Editing a nanobody against a DUF4286 family protein

The target is a DUF4286 family protein from Ignavibacteriota, possibly a single domain of it: MIRYNVSVSVPQDLVGEWESWMREKHIADVVATGKFISAQLWRVLEPESADSVQFSVEYTAENLAEYEEYRAKYAPALQADHTTIFGTRVTASRRVLSEIQQW

The starting binder is a nanobody of 118 residues: QVQLQESGGGLVQAGGSLRLSCAASGTIDRDFIVGWYRQAPGKERELVAGIFTRKWKNYADSVKSRFTISRDNAKNTVYLQMNSLKPEDTAVYYCAARLAGSLFEFYWGQGTQVTVSS

Folding the sequences together gives this model.
Amino acid sequence: MIRYNVSVSVPQDLVGEWESWMREKHIADVVATGKFISAQLWRVLEPESADSVQFSVEYTAENLAEYEEYRAKYAPALQADHTTIFGTRVTASRRVLSEIQQW
Amino acid sequence: QVQLQESGGGLVQAGGSLRLSCAASGTIDRDFIVGWYRQAPGKERELVAGIFTRKWKNYADSVKSRFTISRDNAKNTVYLQMNSLKPEDTAVYYCAARLAGSLFEFYWGQGTQVTVSS
């Protein structure tokens, strides 16, 4: 299993709009590519930031080839959707993780 | 296929207002993301405002509180109301639209000139 983690920093004044767009539109669009078998949206409780709220978006792909196809084919268009609505004030960083063991 | 036509540009004194319109020849429904961009001479094109449905809107910091983006789906048109205009707002303004969640690129209008005199 491959975990695609998108860590997102959202300014406090955009949290409501960003969260609703993620829940109502964007995550569904990402899942609709067929490259991920599941998605989760998490709010980071610790550490806190006074100016922003941190979120974690966790997508699960069956294998690395599925993720690589998402990145090459779908990611540019879907990231352009996000940038048009939220500009550069919402920032993101990304990691790709391979599961070692589950308990 | 969507074609976009901007209108409403012109010459205005600082402190004045203009309303730009972006009319589409094909249907721009609520699944389209629409943005207004501007480009001043010698500068890169920048996003000024974006809208998805009537719910999600974004503004560049330099225009926040002065500009308002809106859409009228019955008229197939997106508007940019520009108040309290400054000479720094002088640019060619472009409308762009794309189907959200798709692989299609943006459709672009031809642009409309806005000139703000001091």

The site is largely helical. Numbering each chain sequentially, binder Ile33 rests on target Asp81, Thr84 and Ile85. The binder's CDR2 loop covers target Glu17, Trp21, Ile85 and their neighbours, while CDR3 reaches target Tyr74, Ala77 and Asp81. All structures and changes in binding described here are computed, and none has been confirmed by measurement. Each candidate is built from the best design so far, the incumbent, and compared with it.

The W56L candidate is predicted to be a weaker binder than the starting design. In CDR2, binder Trp56 lies against target Glu17, Ser20, Trp21 and Glu24, hydrogen bonding to Ser20 and the Glu17 backbone. Leucine has less surface and no side-chain donor, which may explain the loss, though its placement is uncertain.

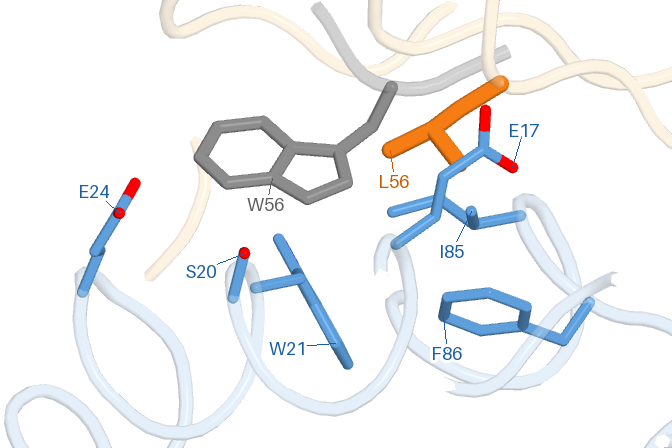
W56L, with the old side chain in gray, the new one in orange, and target residues including Glu17, Ser20 and Trp21 in blue. In every panel, a dashed line is a polar contact in that particular model; the text goes by what most predictions agree on, which may be fewer bonds.

With I33Y, W56L, N58D and R98N together, computed affinity declines sharply. Binder Asn58 normally touches target Ile85 and Phe86, nonpolar company for an aspartate, and asparagine cannot replace the salt bridge from binder Arg98 to target Asp81. No reliable pose emerges, and the blame cannot be divided among the edits.

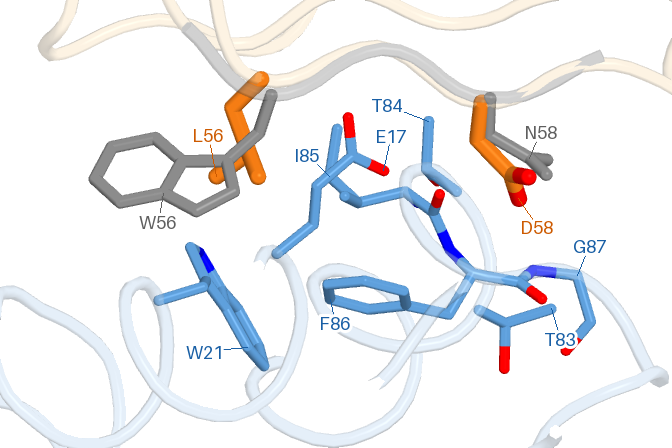
W56L and N58D laid onto the earlier design's pose, near target Trp21, Ile85 and Phe86.

I'd call I51L with S102L a heavy loser for predicted binding. Binder Ile51 in CDR2 only grazes target Ile85, as binder Ser102 in CDR3 does target Ala77. Such slight contacts do not explain the result, and the candidate cannot be placed with confidence.

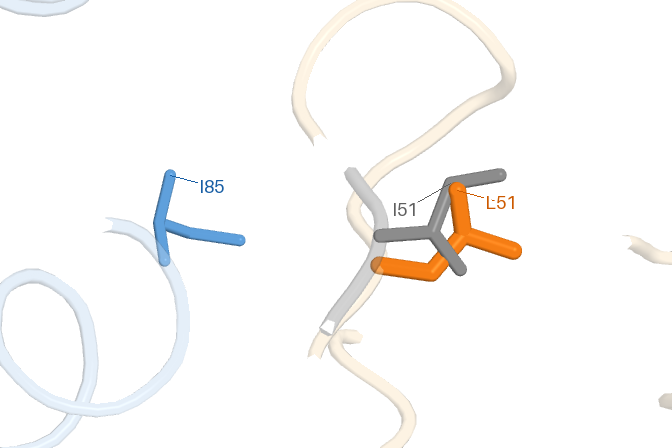
I51L beside target Ile85.

The W56M candidate shows poorer predicted binding. Methionine is flexible and hydrophobic, but cannot reproduce the hydrogen bonds from binder Trp56 to target Glu17 and Ser20. With the new pose uncertain, that is only a plausible cause.

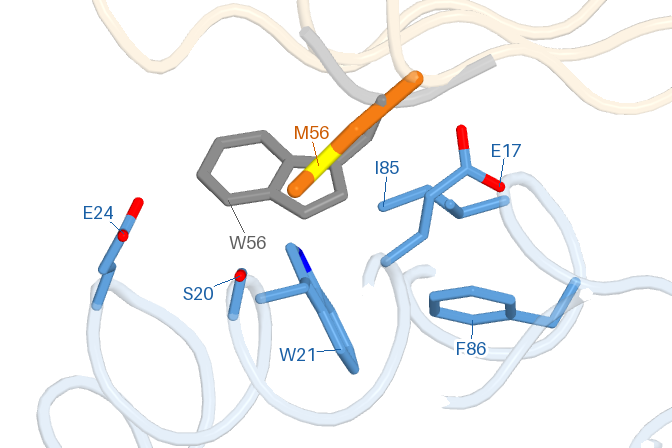
W56M near target Glu17, Ser20, Trp21 and Glu24.

Built from the same incumbent, W56A is expected to be a much weaker binder. No dependable pose is found, but alanine removes nearly all of the side chain that lay against target Trp21. Since leucine and methionine cost less, nonpolar bulk at binder position 56 seems to matter.

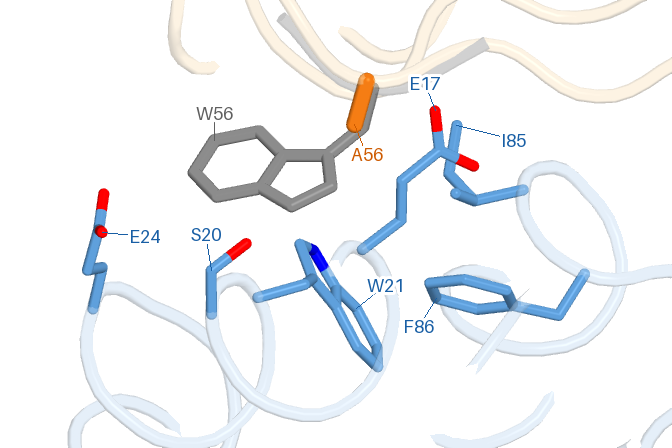
W56A laid onto the earlier design's pose, near target Glu17, Trp21 and Glu24.

In silico, combining I33T, G35N, R98L and F106R lowers affinity steeply. Threonine makes the binder's contact with target Ile85 more polar, and leucine removes the charge paired with target Asp81. Binder Gly35 and Phe106, both just brushing target Thr84, gain polar side chains. Any of these could contribute, and the pose is unresolved.

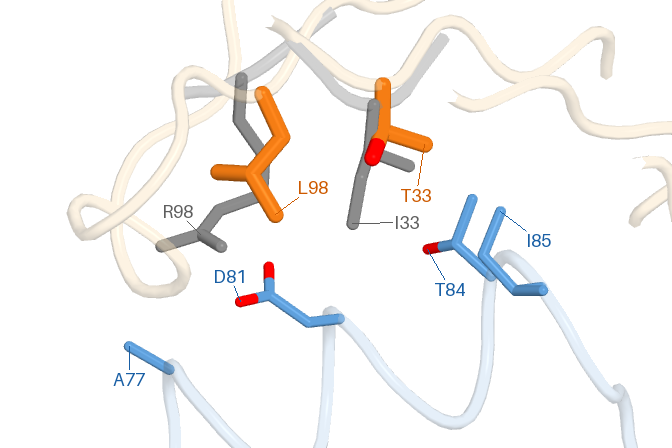
I33T and R98L laid onto the earlier design's pose, with target Ala77, Asp81, Thr84 and Ile85.

I'd count G35L with G50P as a large predicted loss. These binder glycines, in CDR1 and CDR2, both lie just within reach of target Thr84. Leucine may not fit, and proline may strain the backbone, but there is no trustworthy pose to check either idea. The starting design remains the incumbent.

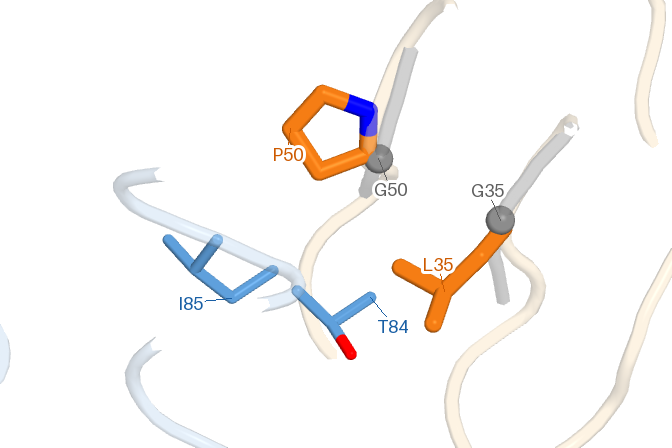
G50P and G35L laid onto the earlier design's pose, near target Thr84 and Ile85.

The candidate carrying F52L, K55R, W56L and F106Y shows better predicted binding and becomes the incumbent. Binder Leu52 keeps target Ile85 but gives up the phenylalanine's contacts with target Trp21 and Lys25. Binder Leu56 settles on target Ile85 and Phe86, a good nonpolar match, and the salt bridge from binder position 55 moves from target Glu24 to Glu17.

In CDR3, where Phe106 hardly met the target, binder Tyr106 lies on target Ala77 and Ala80 and hydrogen bonds to the side chain and backbone of target Asp81. Binder Gly101 loses its bond to that aspartate, while binder Arg98 gains a salt bridge to target Asp29 and comes close to the like charge of target Lys25. No single edit can take the credit. W56L loses on its own, so a substitution that fails in isolation can still belong to a better combination.

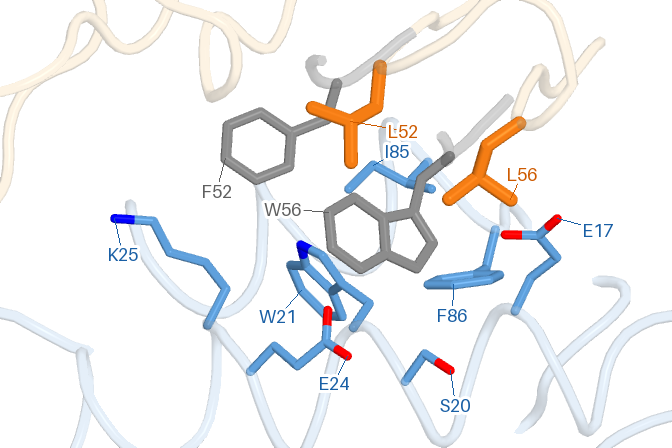
W56L and F52L among target Glu17, Trp21, Lys25, Ile85 and Phe86.

Made from this new incumbent, the I33Y and R98H candidate is predicted to bind far more weakly. Binder Arg98 bridges target Asp29 and Asp81, a job that the shorter, mostly neutral histidine is unlikely to do. Tyrosine may also crowd the spot where binder Ile33 meets target Thr84 and Ile85. The pose is uncertain, and either edit could be responsible.

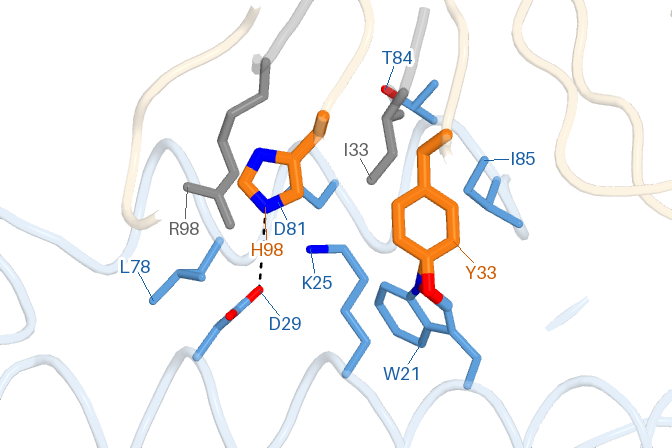
I33Y and R98H with target Asp29, Asp81, Thr84 and Ile85.

With D31N, computed affinity is on par with the incumbent. Aspartate and asparagine at this CDR1 position both make only glancing contact with target Lys25, so the charge appears to matter little in this design. Elsewhere, binder Leu56 gains contact with target Glu17, and binder Asn58 loses a hydrogen bond to the backbone of target Thr84. The edit is not kept.

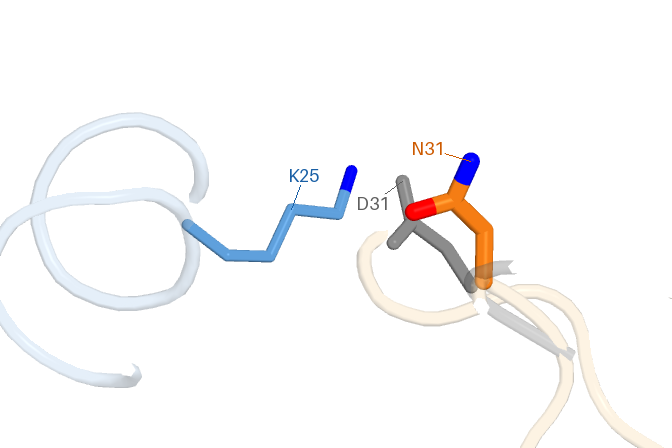
D31N beside target Lys25.

I'd call L103R a winner for predicted binding, and it is carried forward. Binder Leu103 in CDR3 only skims target Tyr74, and the arginine has no lasting target contact at all. The gains appear elsewhere: binder Phe104 now meets target Thr33 and Leu78, and binder Leu56 reaches target Glu17. The benefit may be indirect, perhaps through a shift in how the loop sits.

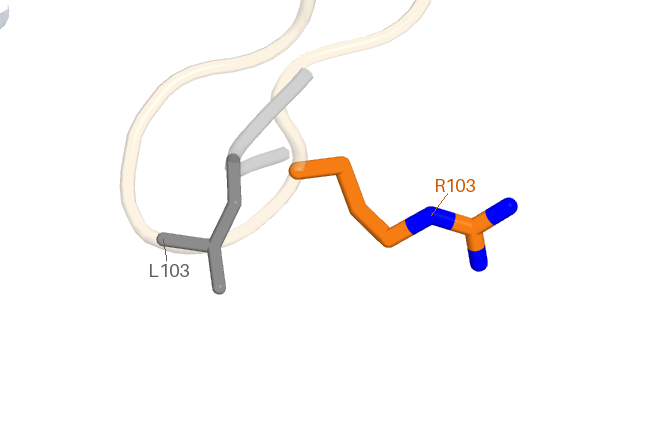
L103R, with no target residue close enough to be drawn.

The V34L and L52G candidate shows much poorer binding in the model. Glycine removes the binder side chain resting on target Ile85 and may loosen CDR2. Binder Val34 scarcely reaches target Thr84, so enlarging it might act through the nanobody's own packing. No convincing pose is available, and neither edit is tested alone.

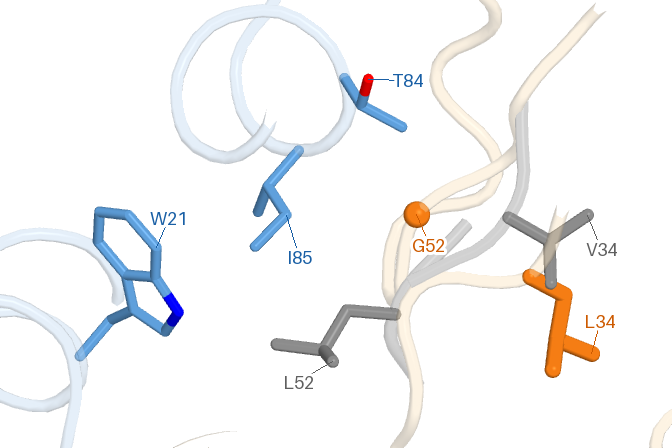
L52G and V34L near target Trp21, Thr84 and Ile85.

Set against the incumbent, I33V is predicted to be the weaker binder. Valine in this CDR1 position still touches target Asp81, Thr84 and Ile85, but binder Leu47 loses target Thr83 and binder Asn58 loses target Phe86. Isoleucine's extra carbon may help seat the surrounding surface.

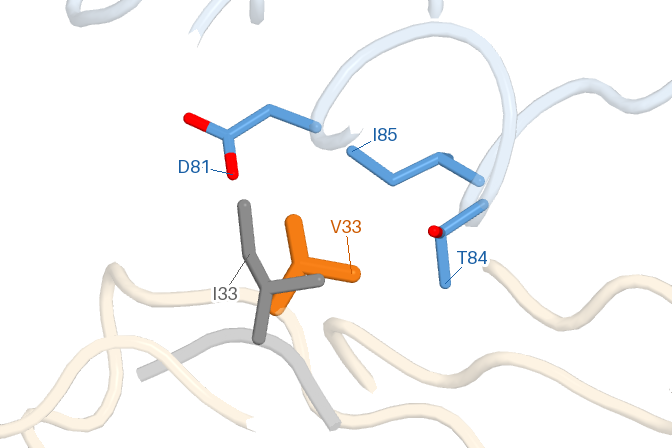
I33V against target Asp81, Thr84 and Ile85.

In silico, I33R causes a large fall in affinity. Nearby target Asp81 might seem to invite an arginine, but binder Ile33 also fits against target Thr84 and Ile85, where a long, charged side chain is probably hard to accommodate. Although the pose is unreliable, this result and the valine result suggest a snug, nonpolar fit.

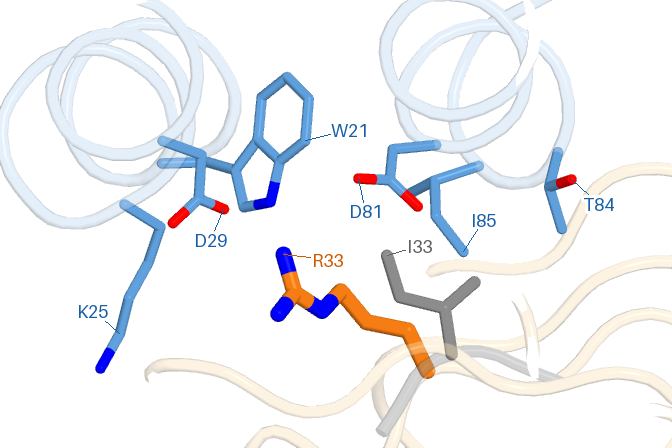
I33R with target Asp29, Asp81, Thr84 and Ile85.

I'd judge I51R a major loss for predicted binding. Binder Ile51 has only marginal contact with target Thr84, and the candidate has no settled pose, so contacts offer no explanation. This position usually faces into a nanobody's core and may support CDR2, which would also fit the earlier loss involving I51L.

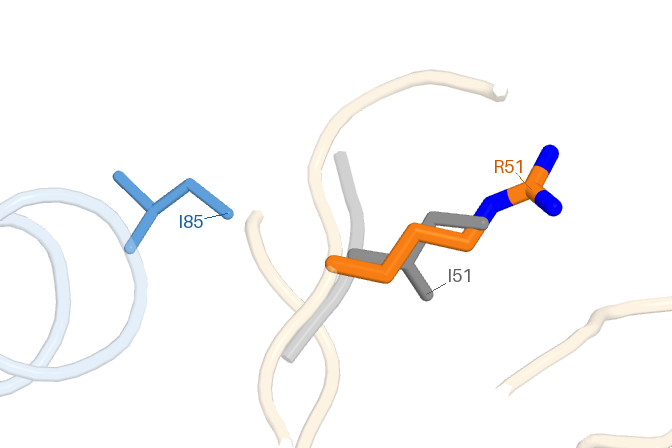
I51R near target Ile85.

The A100I and F104Y candidate shows much better predicted binding and becomes the incumbent. Binder Ala100 has no consistent partner, whereas isoleucine reaches target Lys25, presumably along its hydrocarbon stem. Binder Tyr104 keeps the phenylalanine's contacts with target Thr33, Tyr74 and Leu78 and adds hydrogen bonds to the side chain and backbone of target Asp29. The backbone of binder Gly101 now bonds to that aspartate too. Adding a polar group while preserving ring packing is a likely benefit, though the two edits share the result.

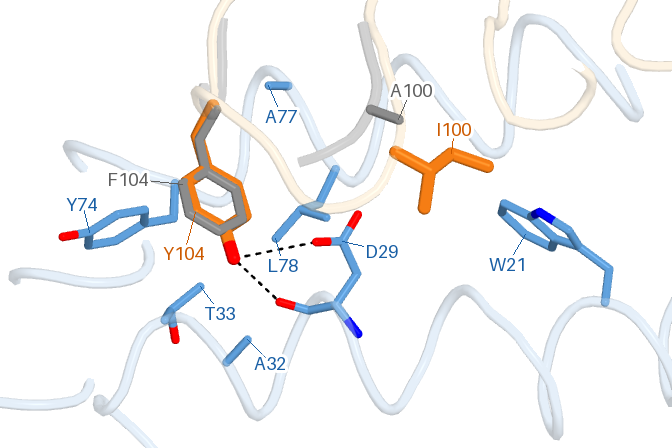
F104Y and A100I among target Trp21, Asp29, Thr33, Tyr74 and Leu78.

Built from that incumbent, Y104E is expected to be a far weaker binder and is dropped. Glutamate loses the ring's packing and its hydrogen bonds to target Asp29, leaving only a faint touch on target Ala77. The salt bridges from binder Arg98 to target Asp29 and from binder Asp31 to target Lys25 also disappear. Repulsion from target Asp29 may compound the loss of the ring.

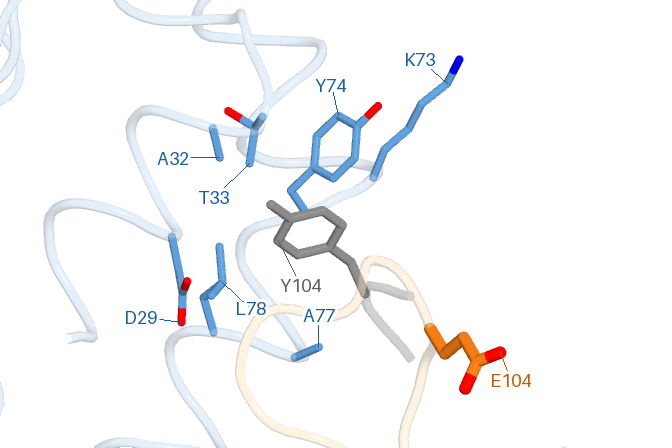
Y104E with target Asp29, Thr33, Tyr74, Ala77 and Leu78.

The best design overall carries F52L, K55R, W56L, A100I, L103R, F104Y and F106Y. It is predicted to bind far better than the start, and its interface is modelled with confidence.

Its sequence is: QVQLQESGGGLVQAGGSLRLSCAASGTIDRDFIVGWYRQAPGKERELVAGILTRRLKNYADSVKSRFTISRDNAKNTVYLQMNSLKPEDTAVYYCAARLIGSRYEYYWGQGTQVTVSS

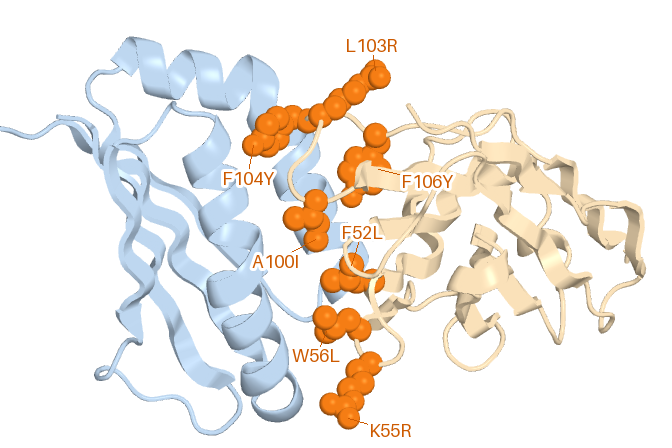
The whole final complex, with the target in pale blue, the binder in pale orange, and side chains that differ from the start as orange spheres.

The predictions favor a binder whose CDR3 engages target Asp29 and Asp81. Arginine at binder position 98 pairs with both, and tyrosines at 104 and 106 each hydrogen bond to one while covering the helical surface beside it. Isoleucine at binder position 100 adds packing on target Lys25, and arginine is preferred to leucine at binder position 103 despite having no steady partner. Around target Ile85 and Phe86, the favored design uses medium-sized nonpolar side chains: isoleucine at binder position 33, and leucines at 52 and 56 when they come with their companion edits.

The predictions argue against shortening binder Ile33, putting arginine at binder position 33 or 51, cutting position 56 down to alanine, or replacing the ring at 104 with an acid. Combinations that replace binder Arg98, strip the side chain from position 52, or fill in binder Gly35 and Gly50 also fare poorly, although the cost of each of those edits alone is unknown.